Designing an antibody Fv against a LuxR family regulator

The target is a LuxR family transcriptional regulator from an Enterorhabdus species, or possibly one domain of it: MLGEIGSQAEAGASTAGSADQLRLQCEAIANTYLLSKREAEVMFFLARGFKSSYVQEKLYVSEGTAKTHIRHIYRKLDVHSQQQLMRLVGTVEL

The starting Fv is: VH: QVHLQQSGAELMKPGASVKISCKATGYSINDFAAEWVKQRPGHGLEWLGEIYIAENIIHYNEKFKGKATFTTDTSSNTAYMQLSSLTSEDSAVYYCSRITNALKESYWGQGTSVTVSS VL: DIVMTQATPSIPVTPGESVSISCRSNKSLVESDGDANLYWFLQRPGQSPRLLIFRLSRRGSGVPDRFSGSGSGTAFTLRISRVEAADVGIYFCLQDQQLPDTFGAGTKLELK

Predicted structure:
């Protein structure tokens, strides 16, 4: 019988639980790729789907500064879109 | 194998426009970003800008905004740069490059020479 | 724009020597506690540029360990031990700390 599906062991995590997992995944990536503290903060916003404008508002940085952080994150992680970033973060096993 | 093949040398008249191609093989350009670099003897290397193709985000060096225009054609897996209103200062070798972190191999096109006769 | 200065336009060398190439920036290339956003490229005669060093001191793929980068937030050195004939060419530093990316003017390494 089919491992389809007999198990309900993985009840869905709460939104808070999912955010905690995502934060830990981002921290692991930041440590692996040696991101600066600021880059790690920006990456966590990006991994949650937030865009440059939200980064500017929450971190009190200019558009130019936000672009630079995002470029650095992309180059250091070898990702070239936010979708690729979110996929990379999603591959981290804790 | 990853390879970037640029279009051939161009001899142009002042005031004309030229479009340089950069055809990628071995990867999809939509999965990466590309950058363009200008090289003149005596002026070294100048960064013209970059394009994040999947997001359609372009960062031009302000010095070249309006001079250089980046476009792509994903169906032919080719990036383009057009130079407008050519002057003798545009005579240079132009390179395309795939942006990647350097833990992977760095890939540059062979360069395209543009000569603007006076 | 961040200005990158390579004060020495040319360095003559004998194969087997060690050499250092300097580069300076007019602004810090360090965002906070990270590596400096500093690169080194080699352009051999008739060739496209080739990445040697990224993030101050990390060697690019296939770059031998006789190439090493070091520096502070504004002063940088590329060291080449046991120079070989194949190392001749022009060495450029590049910053991507701040848009636009900017190169140094280059330092030519040539055989005596």
């Amino acid at each position: 019988m089919l491992g389809e599906i007999g198990s309900q062991a993985e009840a869905g995590a709460s939104t808070a639980g999912s955010a905690d997992q995502l934060r830990l995944q981002c921290e692991a990536i930041a440590n692996t790729y040696l991101l600066s503290k600021r880059e790690a903060e920006v990456m966590f916003f990006l991994a949650r789907g937030f865009k440059s404008s939200y980064v500017q508002e929450k971190l009190y940085v200019s558009e130019g500064t936000a672009k630079t952080h995002i470029r650095h994150i992309y180059r250091k992680l070898d990702v070239h879109s936010q979708q690729q970033l979110m996929r990379l973060v999603g591959t981290v096993e804790l | 194998q990853v390879h970037l093949q640029q279009s051939g040398a161009e001899l142009m008249k002042p005031g004309a426009s030229v479009k340089i191609s950069c055809k990628a093989t071995g990867y999809s350009i939509n999965d990466f970003a590309a950058e363009w670099v200008k090289q003149r003897p005596g002026h070294g290397l100048e960064w013209l800008g970059e394009i994040y193709i999947a997001e359609n985000i372009i960062h031009y060096n302000e010095k070249f905004k309006g001079k250089a225009t980046f476009t792509t054609d994903t169906s032919s897996n080719t990036a383009y740069m057009q130079l407008s209103s050519l002057t003798s200062e545009d005579s240079a070798v132009y390179y395309c490059s795939r942006i990647t972190n350097a833990l992977k191999e760095s890939y540059w096109g062979q360069g395209t020479s543009v000569t603007v006769s006076s | 724009d961040i200005v990158m200065t390579q004060a020495t336009p040319s360095i003559p060398v004998t194969p087997g020597e060690s050499v250092s190439i300097s580069c300076r920036s007019n602004k810090s290339l360090v965002e906070s506690d990270g590596d400096a956003n500093l690169y080194w490229f080699l352009q051999r005669p008739g060739q496209s540029p080739r990445l040697l060093i990224f993030r101050l001191s990390r060697r690019g793929s296939g770059v031998p360990d006789r190439f090493s980068g070091s520096g502070s937030g504004t002063a940088f050195t590329l060291r080449i031990s046991r120079v070989e004939a194949a190392d001749v060419g022009i060495y450029f530093c590049l910053q991507d700390q701040q848009l636009p990316d900017t190169f140094g003017a280059g330092t030519k390494l040539e055989l005596k």

The site combines a basic helical surface (K67, R71, H72, Y74, R75, K76) with a loop carrying D78 and H80. Numbering is sequential along each chain. Binder residues are marked VH or VL, and unmarked residues belong to the target. All structures and outcomes are computed, and none has been confirmed by experiment. Each mutant is built on and compared with the current lead, initially the starting Fv.

VL Q97 grazes T68 and H72. What does Q to E at position 97 do?

Prediction: Modelled affinity falls. VL E97 makes a backbone hydrogen bond to H72, but contacts with H69, R75 and H80 are lost elsewhere. A basic site apparently does not reward every added acid.

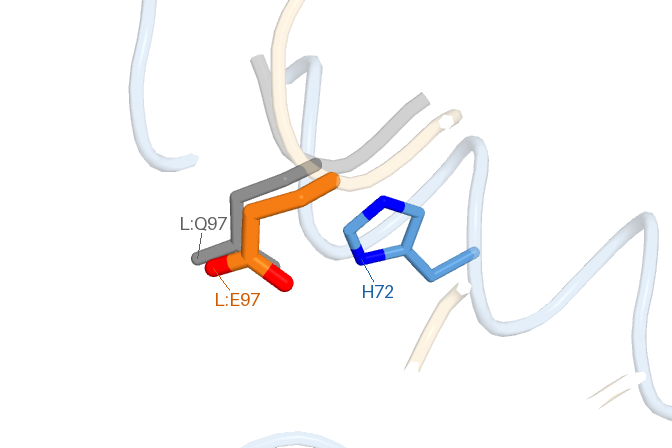
VL Q to E at position 97 beside H72, with the old side chain gray, the new one orange and target residues blue. Throughout, dashed lines are the polar contacts of just the one model drawn; the text goes by what most predictions agree on, which may be fewer bonds.

VH T100 hydrogen-bonds to D78. What follows from T to S at position 100?

Prediction: The mutation is predicted to weaken binding. Serine keeps the bond, but VH I99 leaves R75, so threonine's methyl group may help shape the loop.

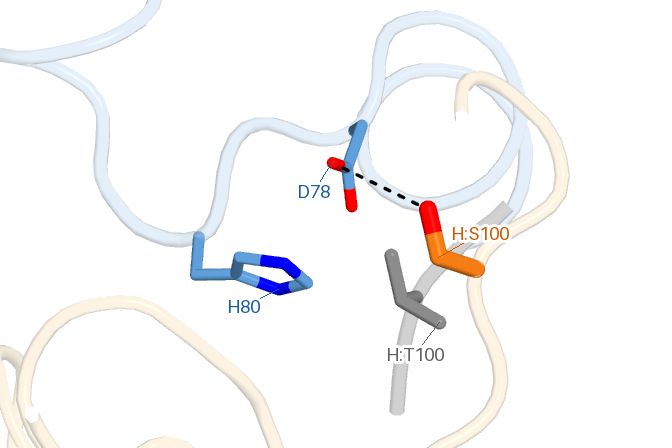
VH T to S at position 100, with D78 and H80.

What about VH T to W at position 100, bonded to D78, with VL E to Q at position 31, resting against H69?

Prediction: The pair underperforms in silico. Tryptophan lies against R75 and glutamine bonds to E39 and K76, which seemingly cannot repay lost hydrogen bonds to D78, Q84 and K37.

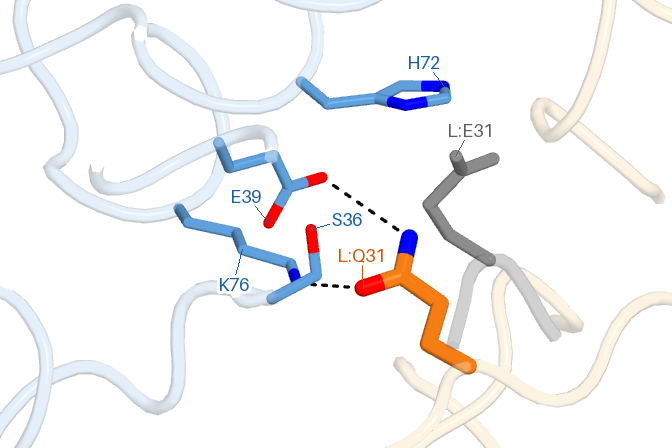
VL E to Q at position 31, with S36, E39, H72 and K76, the old binder overlaid on the new pose.

VH D31 bonds to Q84 through its backbone. How does D to N at position 31 fare?

Prediction: Computed affinity holds steady. Asparagine bonds to Q84 and, by its backbone, H80, while VH A33 loses its H80 bond. Gains and losses may cancel.

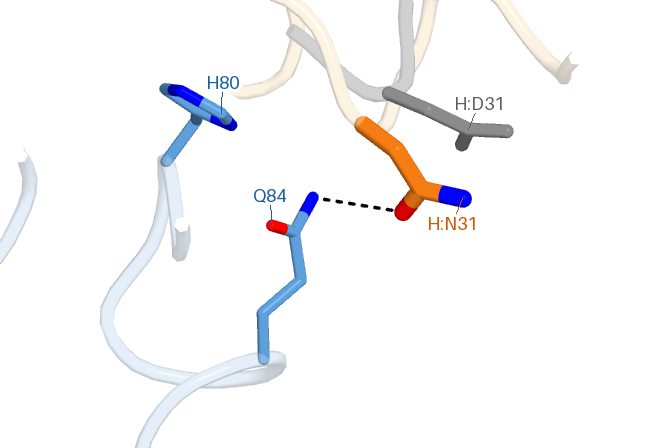
VH D to N at position 31, with H80 and Q84.

VH T100 bonds to D78, while VL D96 bonds to H72 and salt-bridges R75. What happens with VH T to N at position 100 and VL D to N at position 96?

Prediction: Modelled affinity falls sharply, and no reliable pose emerges. Removing an acid beside R75 is a plausible cause, but neither mutation is tested alone.

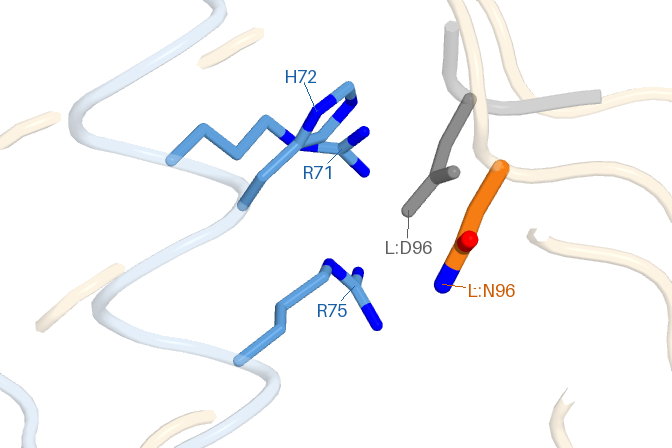
VL D to N at position 96, with R71, H72 and R75.

The VH A33 backbone bonds to H80, and VH Y52 lies against Y74 and H80. What of A to P at position 33 with Y to F at position 52?

Prediction: The computed effect is strongly negative, leaving the Fv's placement uncertain. Proline lacks a backbone NH and could disrupt the H80 bond, though the missing tyrosine hydroxyl may also matter.

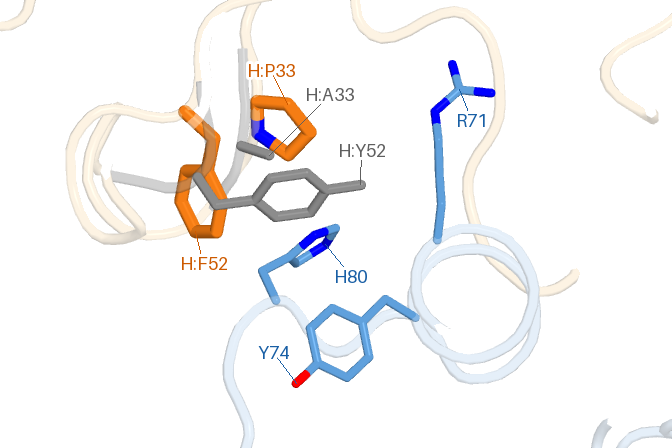
VH Y to F at position 52 and A to P at position 33, with R71, Y74 and H80.

VL Q97 lightly touches T68 and H72. What does Q to Y at position 97 bring?

Prediction: Expected binding is about unchanged. Tyrosine adds packing and a backbone bond at H72, perhaps offset by lost contacts with H69 and L34.

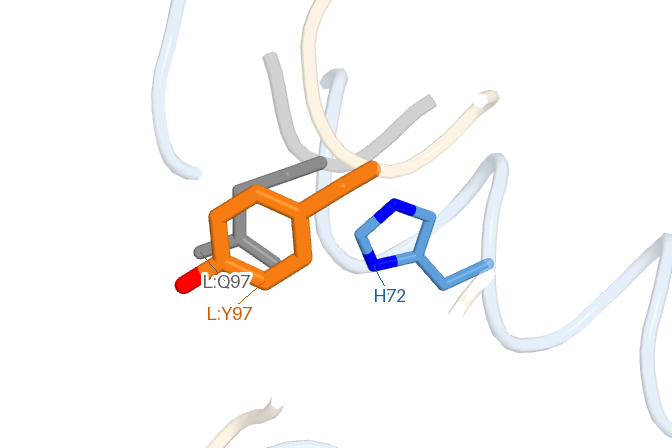
VL Q to Y at position 97, with H72.

VH E55 touches S81 and bonds to Y74 and the Q82 backbone, while VL D33 bonds to the K37 backbone. How do VH E to H at position 55 and VL D to Y at position 33 fare?

Prediction: They are predicted to diminish binding greatly, with no dependable pose. Either acid's hydrogen bonds could be the critical loss.

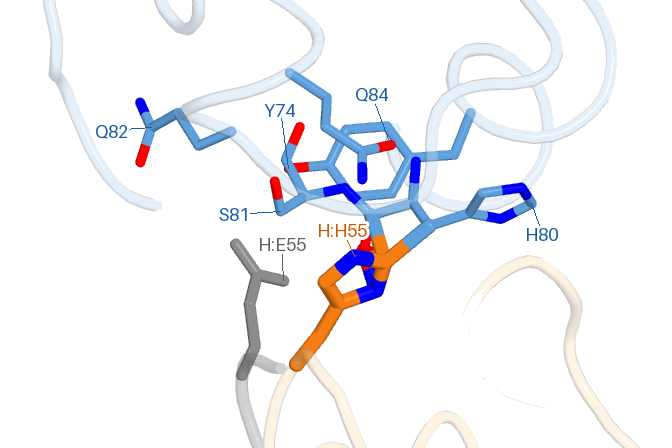
VH E to H at position 55, with Y74, H80, S81 and Q82.

VH F32 rests on H80, and VL N37 brushes H72 and K76. What comes of VH F to Y at position 32 with VL N to W at position 37?

Prediction: The pair is predicted to boost binding and becomes the current lead. Tyrosine keeps the H80 contact, tryptophan covers H72 and K76, and VL E31 gains a salt bridge to K76. The broad indole probably fills spare room, though its contribution is not isolated.

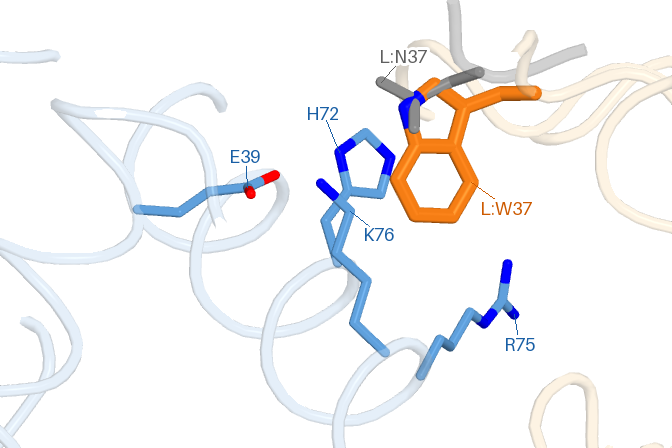
VL N to W at position 37, with E39, H72, R75 and K76.

VH Y32 contacts H80, and VL D101 pairs with R71. What about VH Y to N at position 32 with VL D to E at position 101?

Prediction: The mutant ties in silico. Asparagine still meets H80 and glutamate reaches both R71 and R75, while VL L99 leaves K67. Extra salt bridges bring no evident advantage.

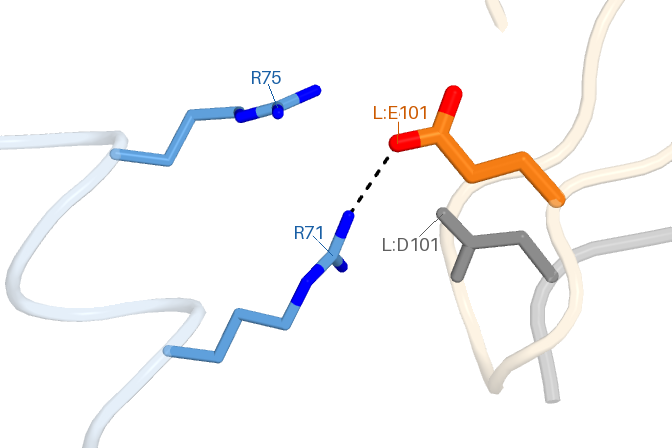
VL D to E at position 101, with R71 and R75.

VH E55 bonds to Y74 and Q82, and VL L99 lies along K67 and R71. What do VH E to R at position 55 and VL L to I at position 99 do?

Prediction: Computed affinity falls steeply, and the pose is uncertain. Arginine probably cannot replace glutamate as a hydrogen-bond acceptor, although isoleucine may contribute.

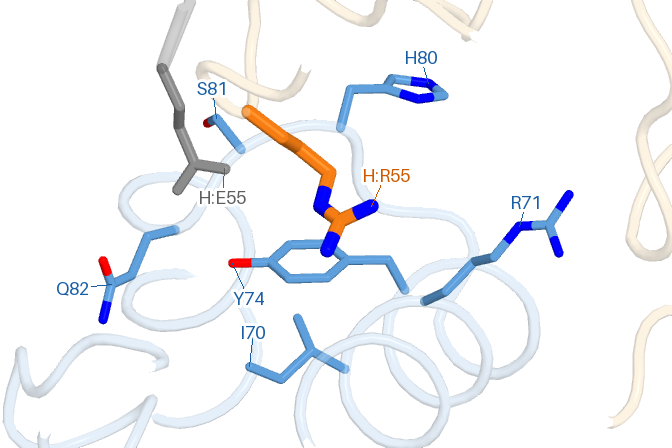
VH E to R at position 55, with R71, Y74, S81 and Q82.

What about VH Y to L at position 52, against Y74, with VL L to E at position 99, against K67 and R71?

Prediction: This mutant underperforms badly in silico. VH L52 still meets Y74, but VL E99 scarcely reaches R71. Nonpolar packing along these basic side chains may matter more than charge, and losing the aromatic ring could also hurt.

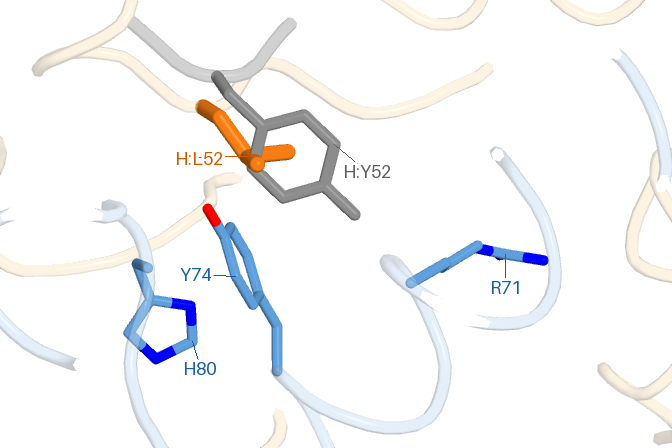
VH Y to L at position 52, with R71, Y74 and H80.

VH A33 now just grazes H80, and VH L103 touches D78. What follows from A to F at position 33 with L to P at position 103?

Prediction: The pair is predicted to weaken binding severely, and no trustworthy pose results. Phenylalanine may crowd its surroundings, or proline may distort CDR-H3.

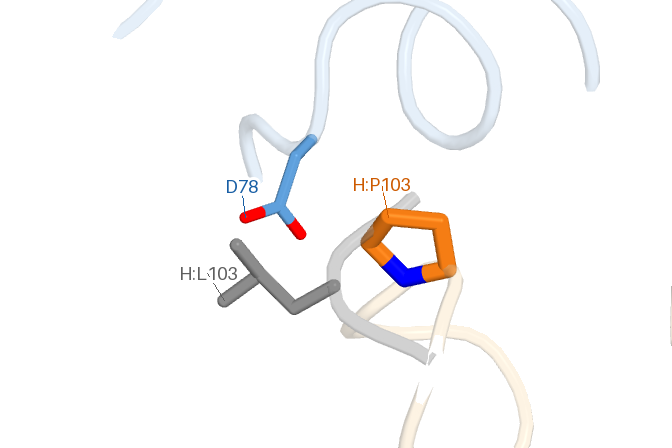
VH L to P at position 103 near D78, with the mutant overlaid on the earlier pose.

VH Y32 rests on H80, and VL R55 sits near the like-charged K76. How do VH Y to R at position 32 and VL R to I at position 55 fare?

Prediction: The computed effect is negative, although VH R32 salt-bridges D78 and VL I55 touches K76. Lost packing at K67 and the lost bridge from VL E31 to K76 may outweigh these gains.

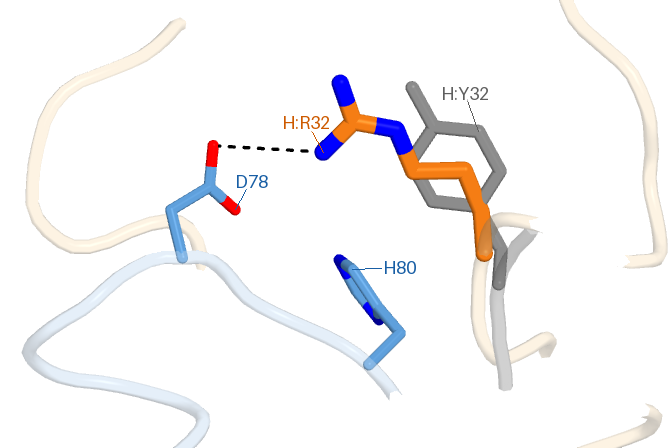
VH Y to R at position 32, with D78 and H80.

VH A102 touches D78. What does A to R at position 102 do?

Prediction: Modelled affinity rises, making this the current lead. Arginine spans target Y33, K76 and D78, and VL D35 gains a salt bridge to K76. Reach seems the likelier benefit, since the arginine shows no salt bridge itself.

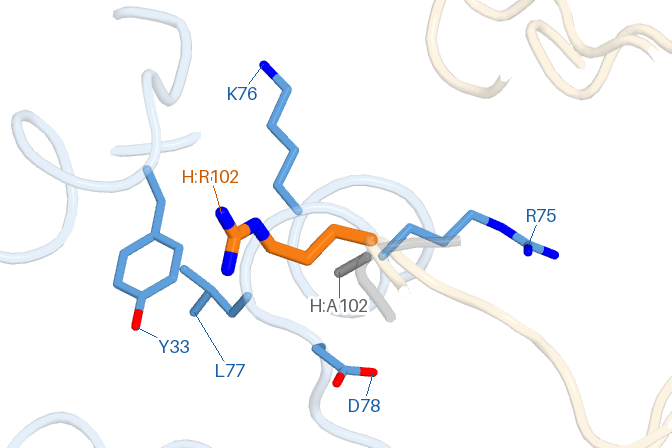
VH A to R at position 102, with target Y33, K76 and D78.

VH H59 and VL L99 both contact K67, the latter also R71. What of VH H to N at position 59 with VL L to I at position 99?

Prediction: Expected binding stays level. Isoleucine keeps R71, while asparagine only skims K67. This tolerance suggests that arginine at VH 55 explains the earlier loss involving VL I99.

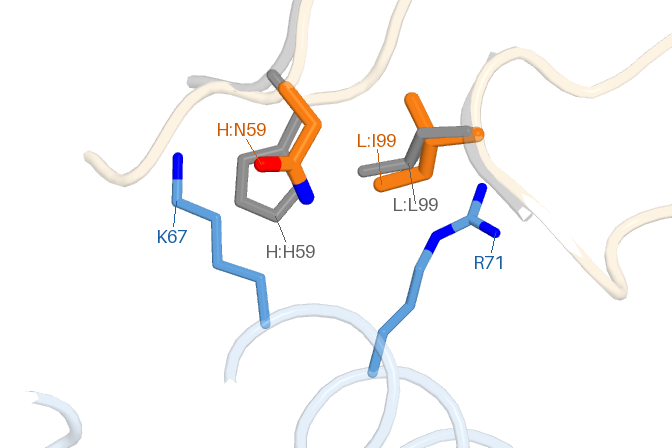
VL L to I at position 99 and VH H to N at position 59, with K67 and R71.

In the current lead, the VH A33 backbone bonds to H80. How does A to L at position 33 fare?

Prediction: This mutation alone is predicted to diminish binding greatly, with no credible pose. The position probably lacks room for a larger side chain.

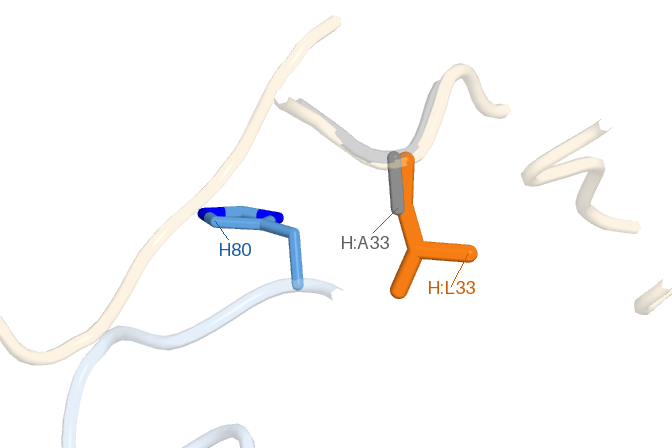
VH A to L at position 33 near H80, with the mutant overlaid on the earlier pose.

VH E55 engages Y74, S81 and Q82, and VL D96 engages H72 and R75. What comes of VH E to D at position 55 with VL D to E at position 96?

Prediction: The pair outperforms in silico and is carried forward. VH D55 keeps the same contacts, VL E96 adds a salt bridge to R71, and VH Y52 and VH I99 gain contacts with R75. Both acids' lengths may fit better, but their effects cannot be separated.

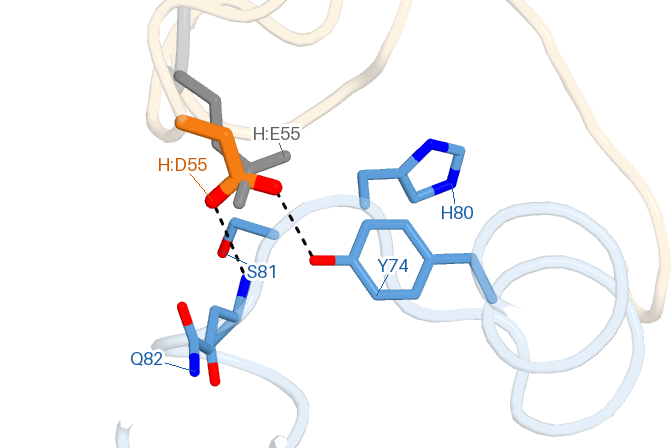
VH E to D at position 55, with Y74, H80, S81 and Q82.

The best design carries VH Y32, VH D55, VH R102, VL W37 and VL E96, and its predicted binding is far stronger than the start's: VH: QVHLQQSGAELMKPGASVKISCKATGYSINDYAAEWVKQRPGHGLEWLGEIYIADNIIHYNEKFKGKATFTTDTSSNTAYMQLSSLTSEDSAVYYCSRITNRLKESYWGQGTSVTVSS VL: DIVMTQATPSIPVTPGESVSISCRSNKSLVESDGDAWLYWFLQRPGQSPRLLIFRLSRRGSGVPDRFSGSGSGTAFTLRISRVEAADVGIYFCLQEQQLPDTFGAGTKLELK

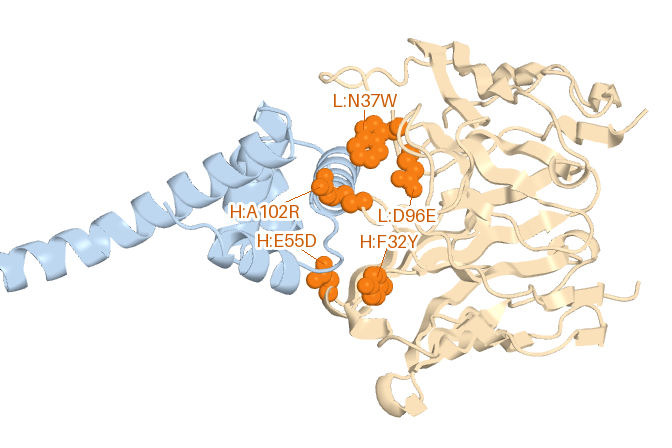
The final complex, with the target pale blue, the binder pale orange and side chains that differ from the start as orange spheres.

The predictions favor acids at VH 50, VL 96 and VL 101 around R71 and R75, and another at VH 55 to accept hydrogen bonds from Y74 and Q82. They favor large side chains near K76: arginine at VH 102 and tryptophan at VL 37, the latter introduced together with VH Y32. They also support keeping alanine at VH 33, threonine at VH 100 and, less certainly, tyrosine at VH 52 and a branched nonpolar residue at VL 99. They argue against bulk at VH 33 and against adding acids merely because the site is basic. On the evidence of paired mutations only, they also disfavor proline at VH 33 and removing the acid at VH 55 or VL 96.